The target is RuvA from a Cloacimonadota bacterium, a subunit of the complex that drives Holliday junction branch migration. The binder is a nanobody.

Target sequence: MVDYVKGKIVHKSPTSVVVEIGGFGIKVNIPISTSESIGNEGEGVKLLTFITIKNEELNLYGFATLNEKELFRKLVSVQGIGAKTALRILSETLVETFERAVVEEDMNTLTSIHGIGPKTAKRIMFELKEEIKEALPIAQIPPIKKEAISGLVSLGFKATKARELVERVLKEKKIDTLEELIKETLKGV

Starting nanobody: QVQLVESGGGLVQAGGSLRLSCVVSGSTFGVLVMGWYRQAPGKQRELVAAIFSDGGTHYVDSVKGRFTISKDNAKKTVYLQMNSLKPEDTADYFCNLLQRDDGLVAVWGQGTQVTVSS

This is the structural model for those sequences.
Amino acid sequence: MVDYVKGKIVHKSPTSVVVEIGGFGIKVNIPISTSESIGNEGEGVKLLTFITIKNEELNLYGFATLNEKELFRKLVSVQGIGAKTALRILSETLVETFERAVVEEDMNTLTSIHGIGPKTAKRIMFELKEEIKEALPIAQIPPIKKEAISGLVSLGFKATKARELVERVLKEKKIDTLEELIKETLKGV
Amino acid sequence: QVQLVESGGGLVQAGGSLRLSCVVSGSTFGVLVMGWYRQAPGKQRELVAAIFSDGGTHYVDSVKGRFTISKDNAKKTVYLQMNSLKPEDTADYFCNLLQRDDGLVAVWGQGTQVTVSS
């Protein structure tokens, strides 16, 4: 129904934002991480949105990326997981980290999220593992090594140096996310 | 579109301090790291300091203990506090960010000149 909103921020809190669009103020519930990444009051914003009906109230949820929106949609489809828990998951972990943990059945990573116990983690894995695997065909999951090297080249590193730095980190540590790989690689500079 | 504007550069005597600011306009979604780089005349641009999305920081050895990177998410601003400045710190200072937007893309500011006189 409402796929995105684009407008000016007229009010912002850690968990919500009011976006003015053509004279309407639209309240959008957002992850804390999204609140920290968007602008301040008076600035423009675009949020990808998802609408729900609960207790005869319309609730609009907003996200910075399609991956976050799609994970939210998947999470709220799991019995026992509501919008509040789904927002907490998105606030506490990256989509890539969470989806990898589900596919690999990494109980420790899943239960590290506040409000996610072993029973809930098992339900998430049971209900979402195959859907997440289908959404990430092998050809659409490039090695994080290749992406990290490309990222360093865009920061001005020579390709040979970028490759050397990334490969050194990967030889010494098991790293499953692009963000952590970039972080560890830059720490070695 | 994301744009970065640096400010706070200038002329300062050795041993002095400056604070650089980098204001981000546009969306910071997907930003993995923000940083300060510098380029002296005739030299390649080099990393000075980085701040990651989790708040962690990294400094190259030549500035460790003298420079501090920080951010104010509400103002979408990254700072570089430069203390105990040396003539060797003279360079153009550039703010950047690395953002995931259909691949990793670096966005650079225009730079601000820092000159440290002896």
């Amino acid at each position: 129904m409402v796929d995105y909103v684009k407008g000016k921020i007229v009010h912002k809190s850690p968990t919500s934002v009011v976006v003015e669009i053509g004279g309407f103020g639209i309240k959008v519930n957002i992850p804390i991480s999204t609140s920290e990444s968007i602008g301040n009051e008076g600035e423009g914003v675009k949020l990808l949105t998802f609408i729900t009906i609960k207790n005869e109230e319309l609730n609009l949820y907003g996200f910075a990326t399609l991956n976050e929106k799609e994970l939210f949609r998947k999470l709220v489809s799991v019995q026992g997981i509501g919008a509040k828990t789904a927002l907490r998951i998105l606030s506490e972990t990256l989509v890539e980290t969470f989806e990898r943990a589900v596919v690999e059945e990494d109980m420790n990573t899943l239960t590290s999220i506040h409000g996610i116990g072993p029973k809930t983690a098992k339900r998430i894995m049971f209900e979402l593992k195959e859907e997440i695997k289908e959404a990430l065909p092998i050809a659409q999951i490039p090695p994080i090594k290749k992406e990290a090297i490309s990222g360093l080249v865009s920061l001005g590193f020579k390709a040979t140096k970028a490759r050397e730095l990334v490969e050194r980190v990967l030889k010494e540590k098991k790293i499953d996310t692009l963000e952590e790989l970039i972080k560890e690689t830059l720490k070695g500079v | 579109q994301v744009q970065l504007v640096e400010s706070g550069g200038g002329l300062v005597q050795a041993g002095g301090s400056l604070r650089l600011s980098c204001v981000v306009s546009g969306s910071t979604f997907g930003v993995l790291v923000m940083g300060w780089y510098r380029q002296a005349p005739g030299k390649q641009r080099e990393l000075v300091a980085a701040i990651f999305s989790d708040g962690g920081t990294h400094y190259v050895d030549s500035v460790k203990g003298r420079f501090t990177i920080s951010k104010d998410n509400a103002k979408k601003t990254v700072y570089l506090q430069m203390n105990s400045l040396k003539p060797e710190d003279t360079a153009d200072y550039f703010c950047n960010l690395l953002q995931r937007d259909d691949g990793l893309v670096a966005v650079w500011g225009q730079g601000t000149q820092v000159t440290v006189s002896s």

The site is mostly helical, centring on target residues Glu147 to Leu155 and Leu178 to Lys187. Numbering runs sequentially along each chain, without antibody conventions. All structures and binding outcomes here are computed, and none has been tested experimentally. Every change is to the nanobody, and each variant is compared with the current lead, initially the starting design.

Q: What happens with Thr28→Ile, Phe29→Ser and Val33→Lys in CDR1?

A: Computed binding goes down sharply. In the lead, Thr28 has no lasting partner, Phe29 rests against target Ser37, and Val33 meets target Leu186. The variant cannot be placed reliably. A charge beside that leucine may be costly, but no change is isolated.

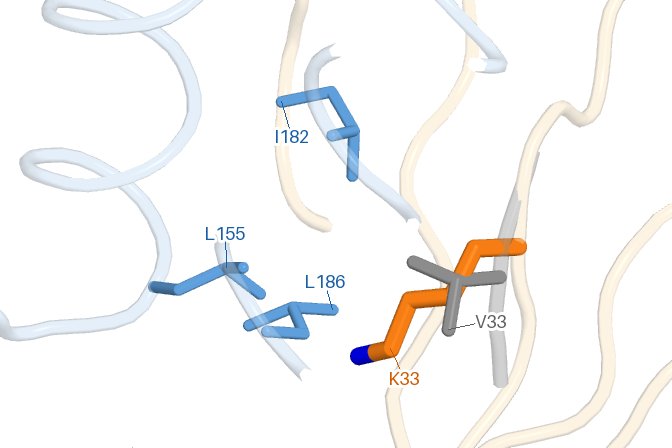
Val33→Lys near target Leu155, Ile182 and Leu186, with the old side chain gray, the new one orange and target residues blue. Only one of the repeated predictions is pictured each time, with dashes for its possible hydrogen bonds; only those that persist from model to model count as bonds in the text.

Q: What about Phe29→Leu alone?

A: Predicted binding is about the same, so the lead stays. Leucine gives up the contact with target Ser37, suggesting that the ring contributes little there.

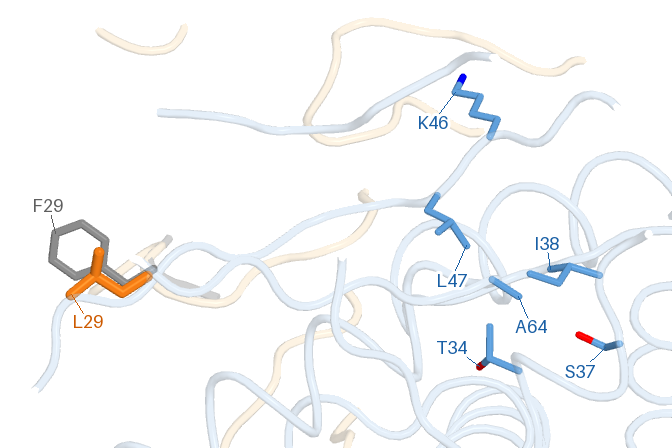
Phe29→Leu near target Thr34, Ser37 and Ile38.

Q: How do Phe29→Ser, Leu32→Tyr, Phe52→Tyr and Leu98→Tyr fare together?

A: The variant ranks far worse and has no dependable pose. Besides Phe29, it alters contacts in every CDR: Leu32 with target Leu178 and Glu179, Phe52 with Lys183 and Leu186, and Leu98 with Gly151, Leu155 and Ile182. The tyrosines' bulk and hydroxyls may fit this largely nonpolar surface poorly.

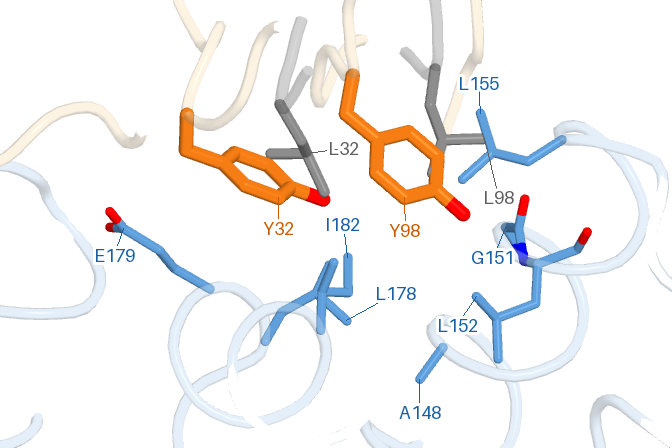
Leu98→Tyr and Leu32→Tyr near target Leu155, Leu178 and Ile182.

Q: What does Val33→Trp do?

A: It is predicted to bind more weakly. Valine sits against target Leu186, whereas the tryptophan variant's placement is uncertain. Both are hydrophobic, so limited room is a plausible explanation.

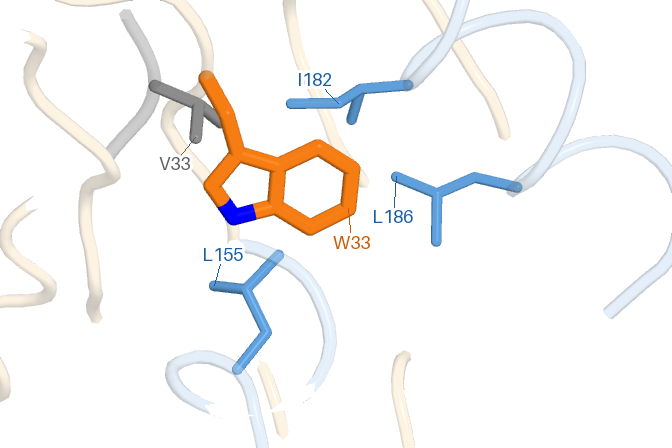
Val33→Trp near target Leu155, Ile182 and Leu186.

Q: And Leu98→Ser in CDR3?

A: This change alone sends computed binding far down, leaving no trustworthy pose. Leucine covers target Gly151, Leu155 and Ile182, and a short, polar serine probably leaves that hydrophobic patch unfilled.

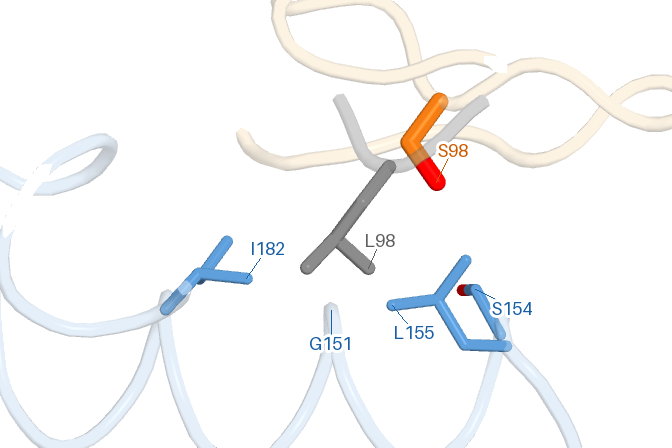
Leu98→Ser near target Gly151, Leu155 and Ile182.

Q: What follows from Asp54→Gln, Leu104→Tyr and Ala106→Tyr?

A: The variant is predicted to bind much worse, and its position is unresolved. Glutamine lacks the charge for Asp54's salt bridge with target Lys183. Tyrosines might also crowd the places where Leu104 meets target Glu147, Gly151, Leu178 and Ile182, and Ala106 meets Ser154 and Leu155.

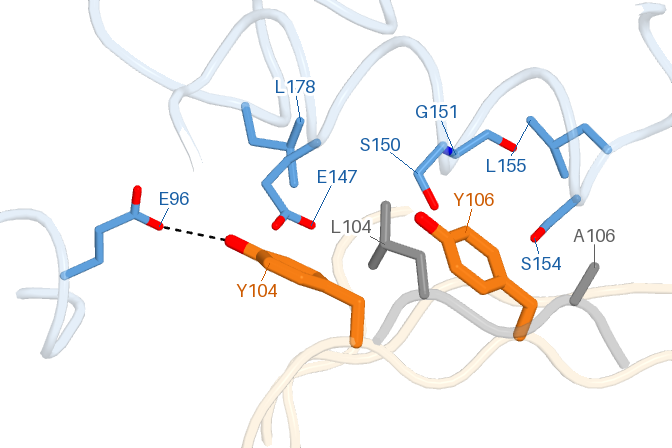
Leu104→Tyr and Ala106→Tyr near target Glu147, Gly151 and Ser154.

Q: How about Phe52→Tyr, Leu98→Phe and Ala106→Ser?

A: These rank far worse, with no reliable pose. Positions 52 and 106 gain hydroxyls beside target Leu186 and Leu155 respectively, while position 98 gains a rigid ring. Any of these could disturb close nonpolar packing.

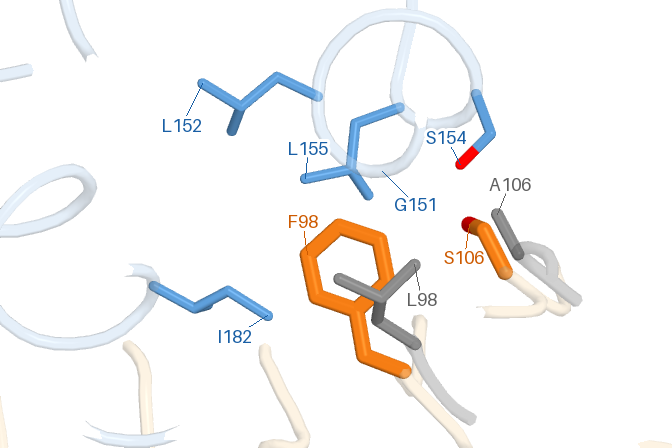
Leu98→Phe and Ala106→Ser near target Gly151, Ser154 and Leu155.

Q: What is the effect of Asp54→Tyr, Asn96→Ser and Leu98→Val?

A: Computed binding drops steeply, and the arrangement becomes uncertain. Asn96 only grazes target Leu155 in the lead. Losing Asp54's charge and shortening Leu98 seem likelier causes, though the effects cannot be separated.

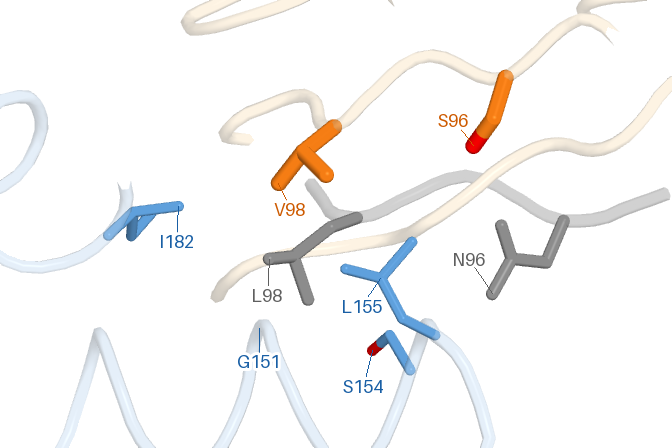
Leu98→Val and Asn96→Ser near target Gly151, Leu155 and Ile182.

Q: Where do Asn96→Pro, Leu98→Ile, Arg100→Leu and Ala106→Leu take CDR3?

A: The variant is predicted to bind far more weakly and lacks a convincing pose. The lead's Arg100 touches target Leu178 and forms salt bridges with Glu96 and Glu147, which leucine cannot do. Proline's constrained backbone or altered side-chain shapes around target Leu155 could equally be responsible.

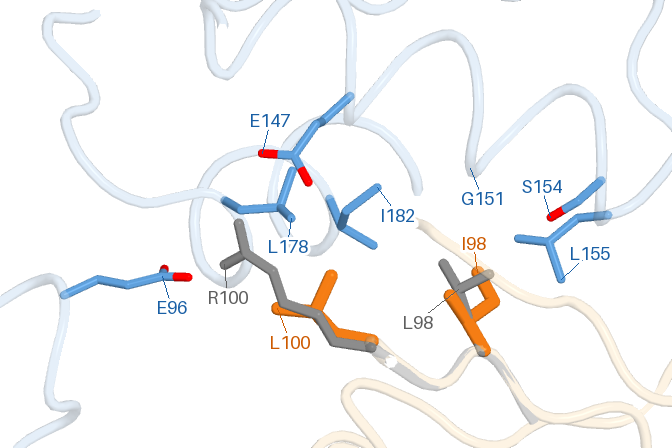
Leu98→Ile and Arg100→Leu, with the variant laid onto the earlier pose, near target Glu96, Glu147 and Leu155.

Q: What comes of Thr28→Ala, Phe29→Ile and Phe52→Val?

A: They rank much worse, without a credible placement. Since position 29 tolerates leucine and Thr28 has no steady partner, suspicion falls on losing the CDR2 ring against target Lys183 and Leu186. That change is not tested alone.

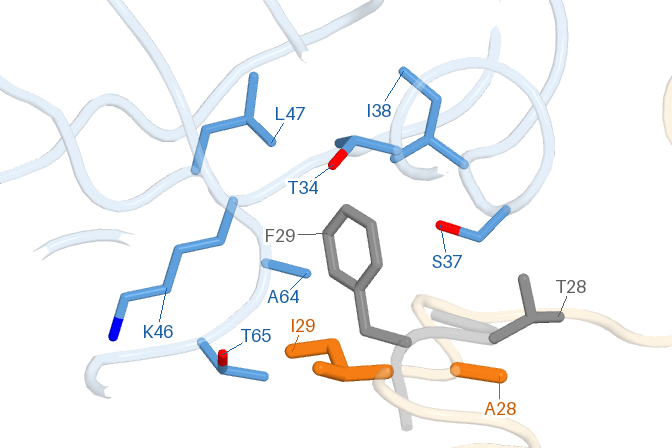
Phe29→Ile and Thr28→Ala, with the variant laid onto the earlier pose, near target Thr34, Ser37 and Ile38.

Q: What happens with Ser53→Arg, Asp54→His and Asn96→Phe?

A: Computed binding goes down. Ser53's hydrogen bond to target Glu179 gives way to one from the Arg53 backbone, and His54 bonds to Glu179 in place of the Lys183 salt bridge. Phe96 settles against target Leu155 and Phe52 reaches Ile182, but Val33 loses Leu186. The gains apparently fail to repay the losses.

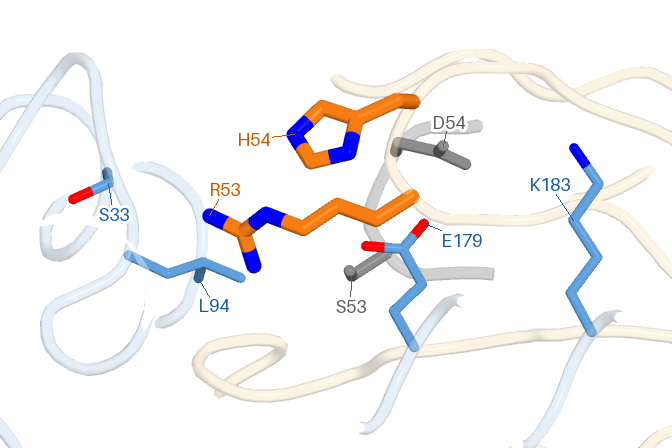
Ser53→Arg and Asp54→His near target Glu179 and Lys183.

Q: What does Leu104→Pro do in CDR3?

A: It is predicted to bind better and becomes the current lead. Proline keeps contact with target Glu147, Gly151 and Leu178 but loses Ile182. The contacts do not explain the gain, although proline might stiffen the loop helpfully.

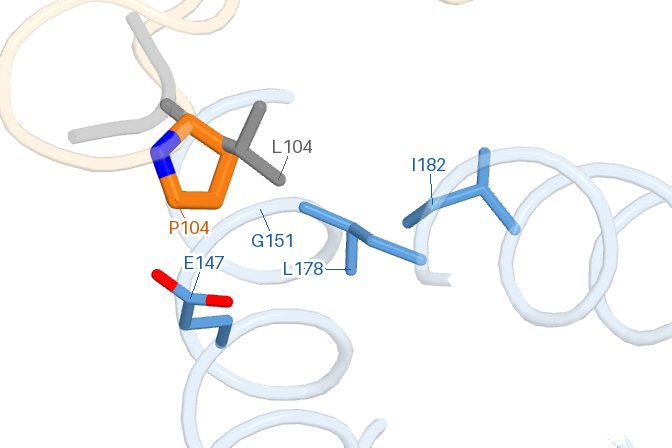
Leu104→Pro near target Glu147, Gly151, Leu178 and Ile182.

Q: How do Leu32→Phe, Asp101→Leu, Gly103→Arg and the reversal Pro104→Leu fare?

A: Together they rank better, and all pass into the current lead. The pose shifts. Phe32 adds target Ile182 to its contacts with Leu178 and Glu179. Leu104 regains Ile182, and its backbone hydrogen-bonds to target Glu147. Position 101 still has no steady partner, and position 103 still only brushes Glu147.

Elsewhere, Phe52 reaches target Lys187 and His58 bonds to that lysine's backbone, while Ala106 loses a backbone hydrogen bond to target Ser154. Fuller hydrophobic coverage may help, but no single change can take the credit.

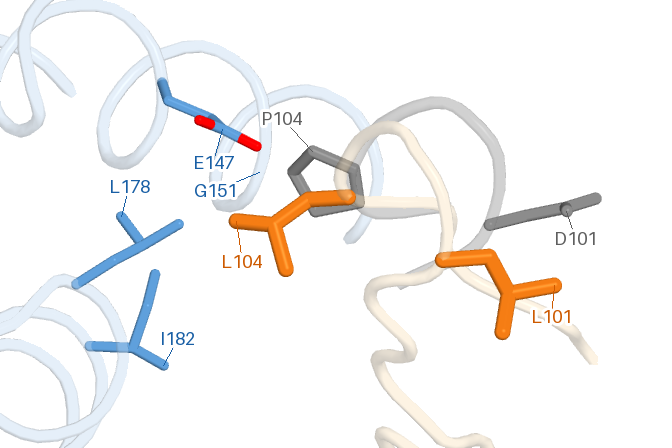
Pro104→Leu and Asp101→Leu near target Glu147, Gly151, Leu178 and Ile182.

Q: What about Ser53→Gly, Asp54→Glu, Leu98→Phe and Leu104→Ile?

A: The variant is predicted to bind much worse, with no secure pose. Glycine removes the hydroxyl available to target Glu179, and glutamate lengthens the acid facing Lys183. Both leucines beside target Ile182 are reshaped. Keeping charge and hydrophobicity may not suffice when the geometry changes.

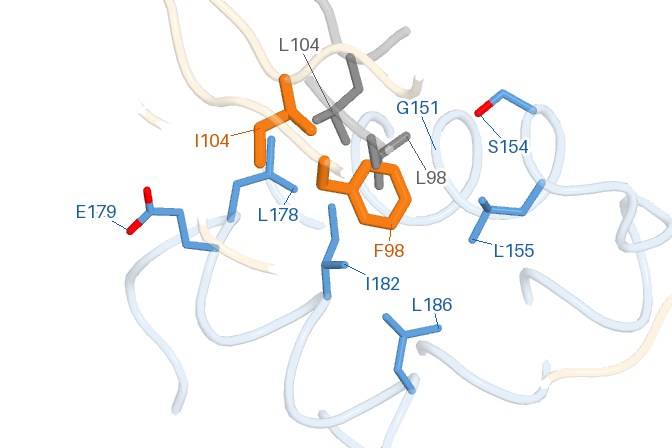
Leu104→Ile and Leu98→Phe near target Gly151, Leu155 and Ile182.

Q: What results from Gln99→Arg, Arg100→Tyr and Asp102→Gly in CDR3?

A: The variant is predicted to bind more tightly and becomes the current lead. Position 99, previously unengaged, forms a salt bridge with target Glu36. Tyr100 gives up arginine's bridge to target Glu147, keeps Leu178 and adds Leu94. Gly102 lightly touches target Thr65, Glu68 and Leu94, where aspartate had no steady contact.

Phe29 also gains target Leu94, Leu101 gains Glu36, and Val105 gains Ser37. The broader footprint and removal of an acid near target glutamates may both help, though the changes are only tested together.

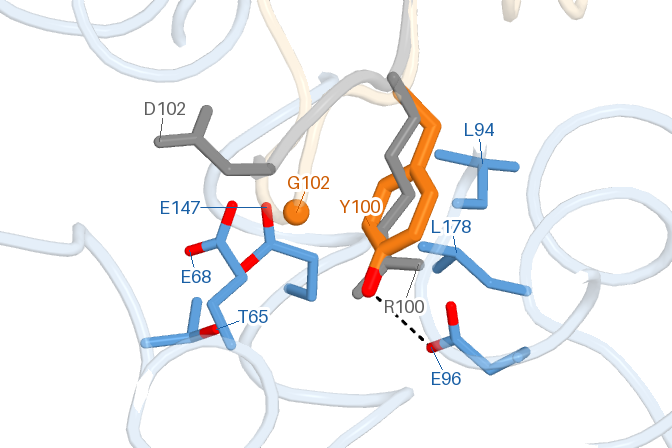
Arg100→Tyr and Asp102→Gly, with the old binder laid onto the new pose, near target Glu68, Leu94 and Leu178.

This lead is the best design overall, ranking far better than the start with a confidently modelled interface. It carries Leu32→Phe, Gln99→Arg, Arg100→Tyr, Asp101→Leu, Asp102→Gly and Gly103→Arg.

Final nanobody: QVQLVESGGGLVQAGGSLRLSCVVSGSTFGVFVMGWYRQAPGKQRELVAAIFSDGGTHYVDSVKGRFTISKDNAKKTVYLQMNSLKPEDTADYFCNLLRYLGRLVAVWGQGTQVTVSS

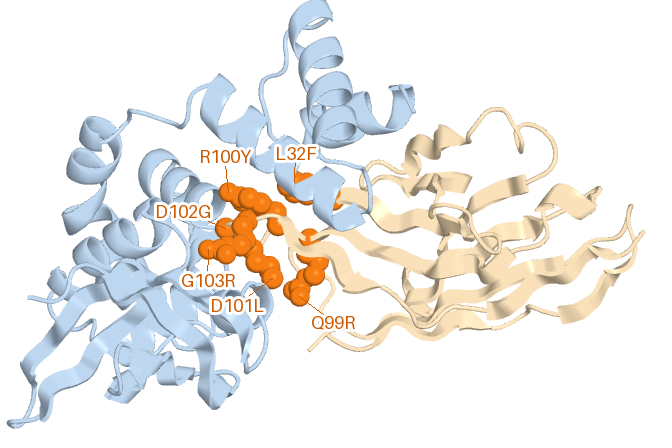
The whole final complex, with the target pale blue, the binder pale orange and side chains that differ from the start as orange spheres.

The predictions favor close hydrophobic coverage of target Leu155, Leu178, Ile182 and Leu186. The clearest support is for binder Leu98 and a compact Val33. The best design also uses Phe32, Phe52 and Leu104, although proline works at position 104 too.

Around that core, the favored design pairs binder Ser53 with target Glu179, Asp54 with Lys183, and Arg99 with Glu36. Binder His58 hydrogen-bonds to the target backbone, Tyr100 covers target Leu94 and Leu178, and Leu101 lies along target Ser33, Glu36 and Ser37.

The predictions argue against serine at binder position 98 and tryptophan at 33. Every variant replacing Phe52, Asp54, Leu98 or Ala106 also ranks worse, but mostly with other changes present, so those positions call for caution and one change at a time.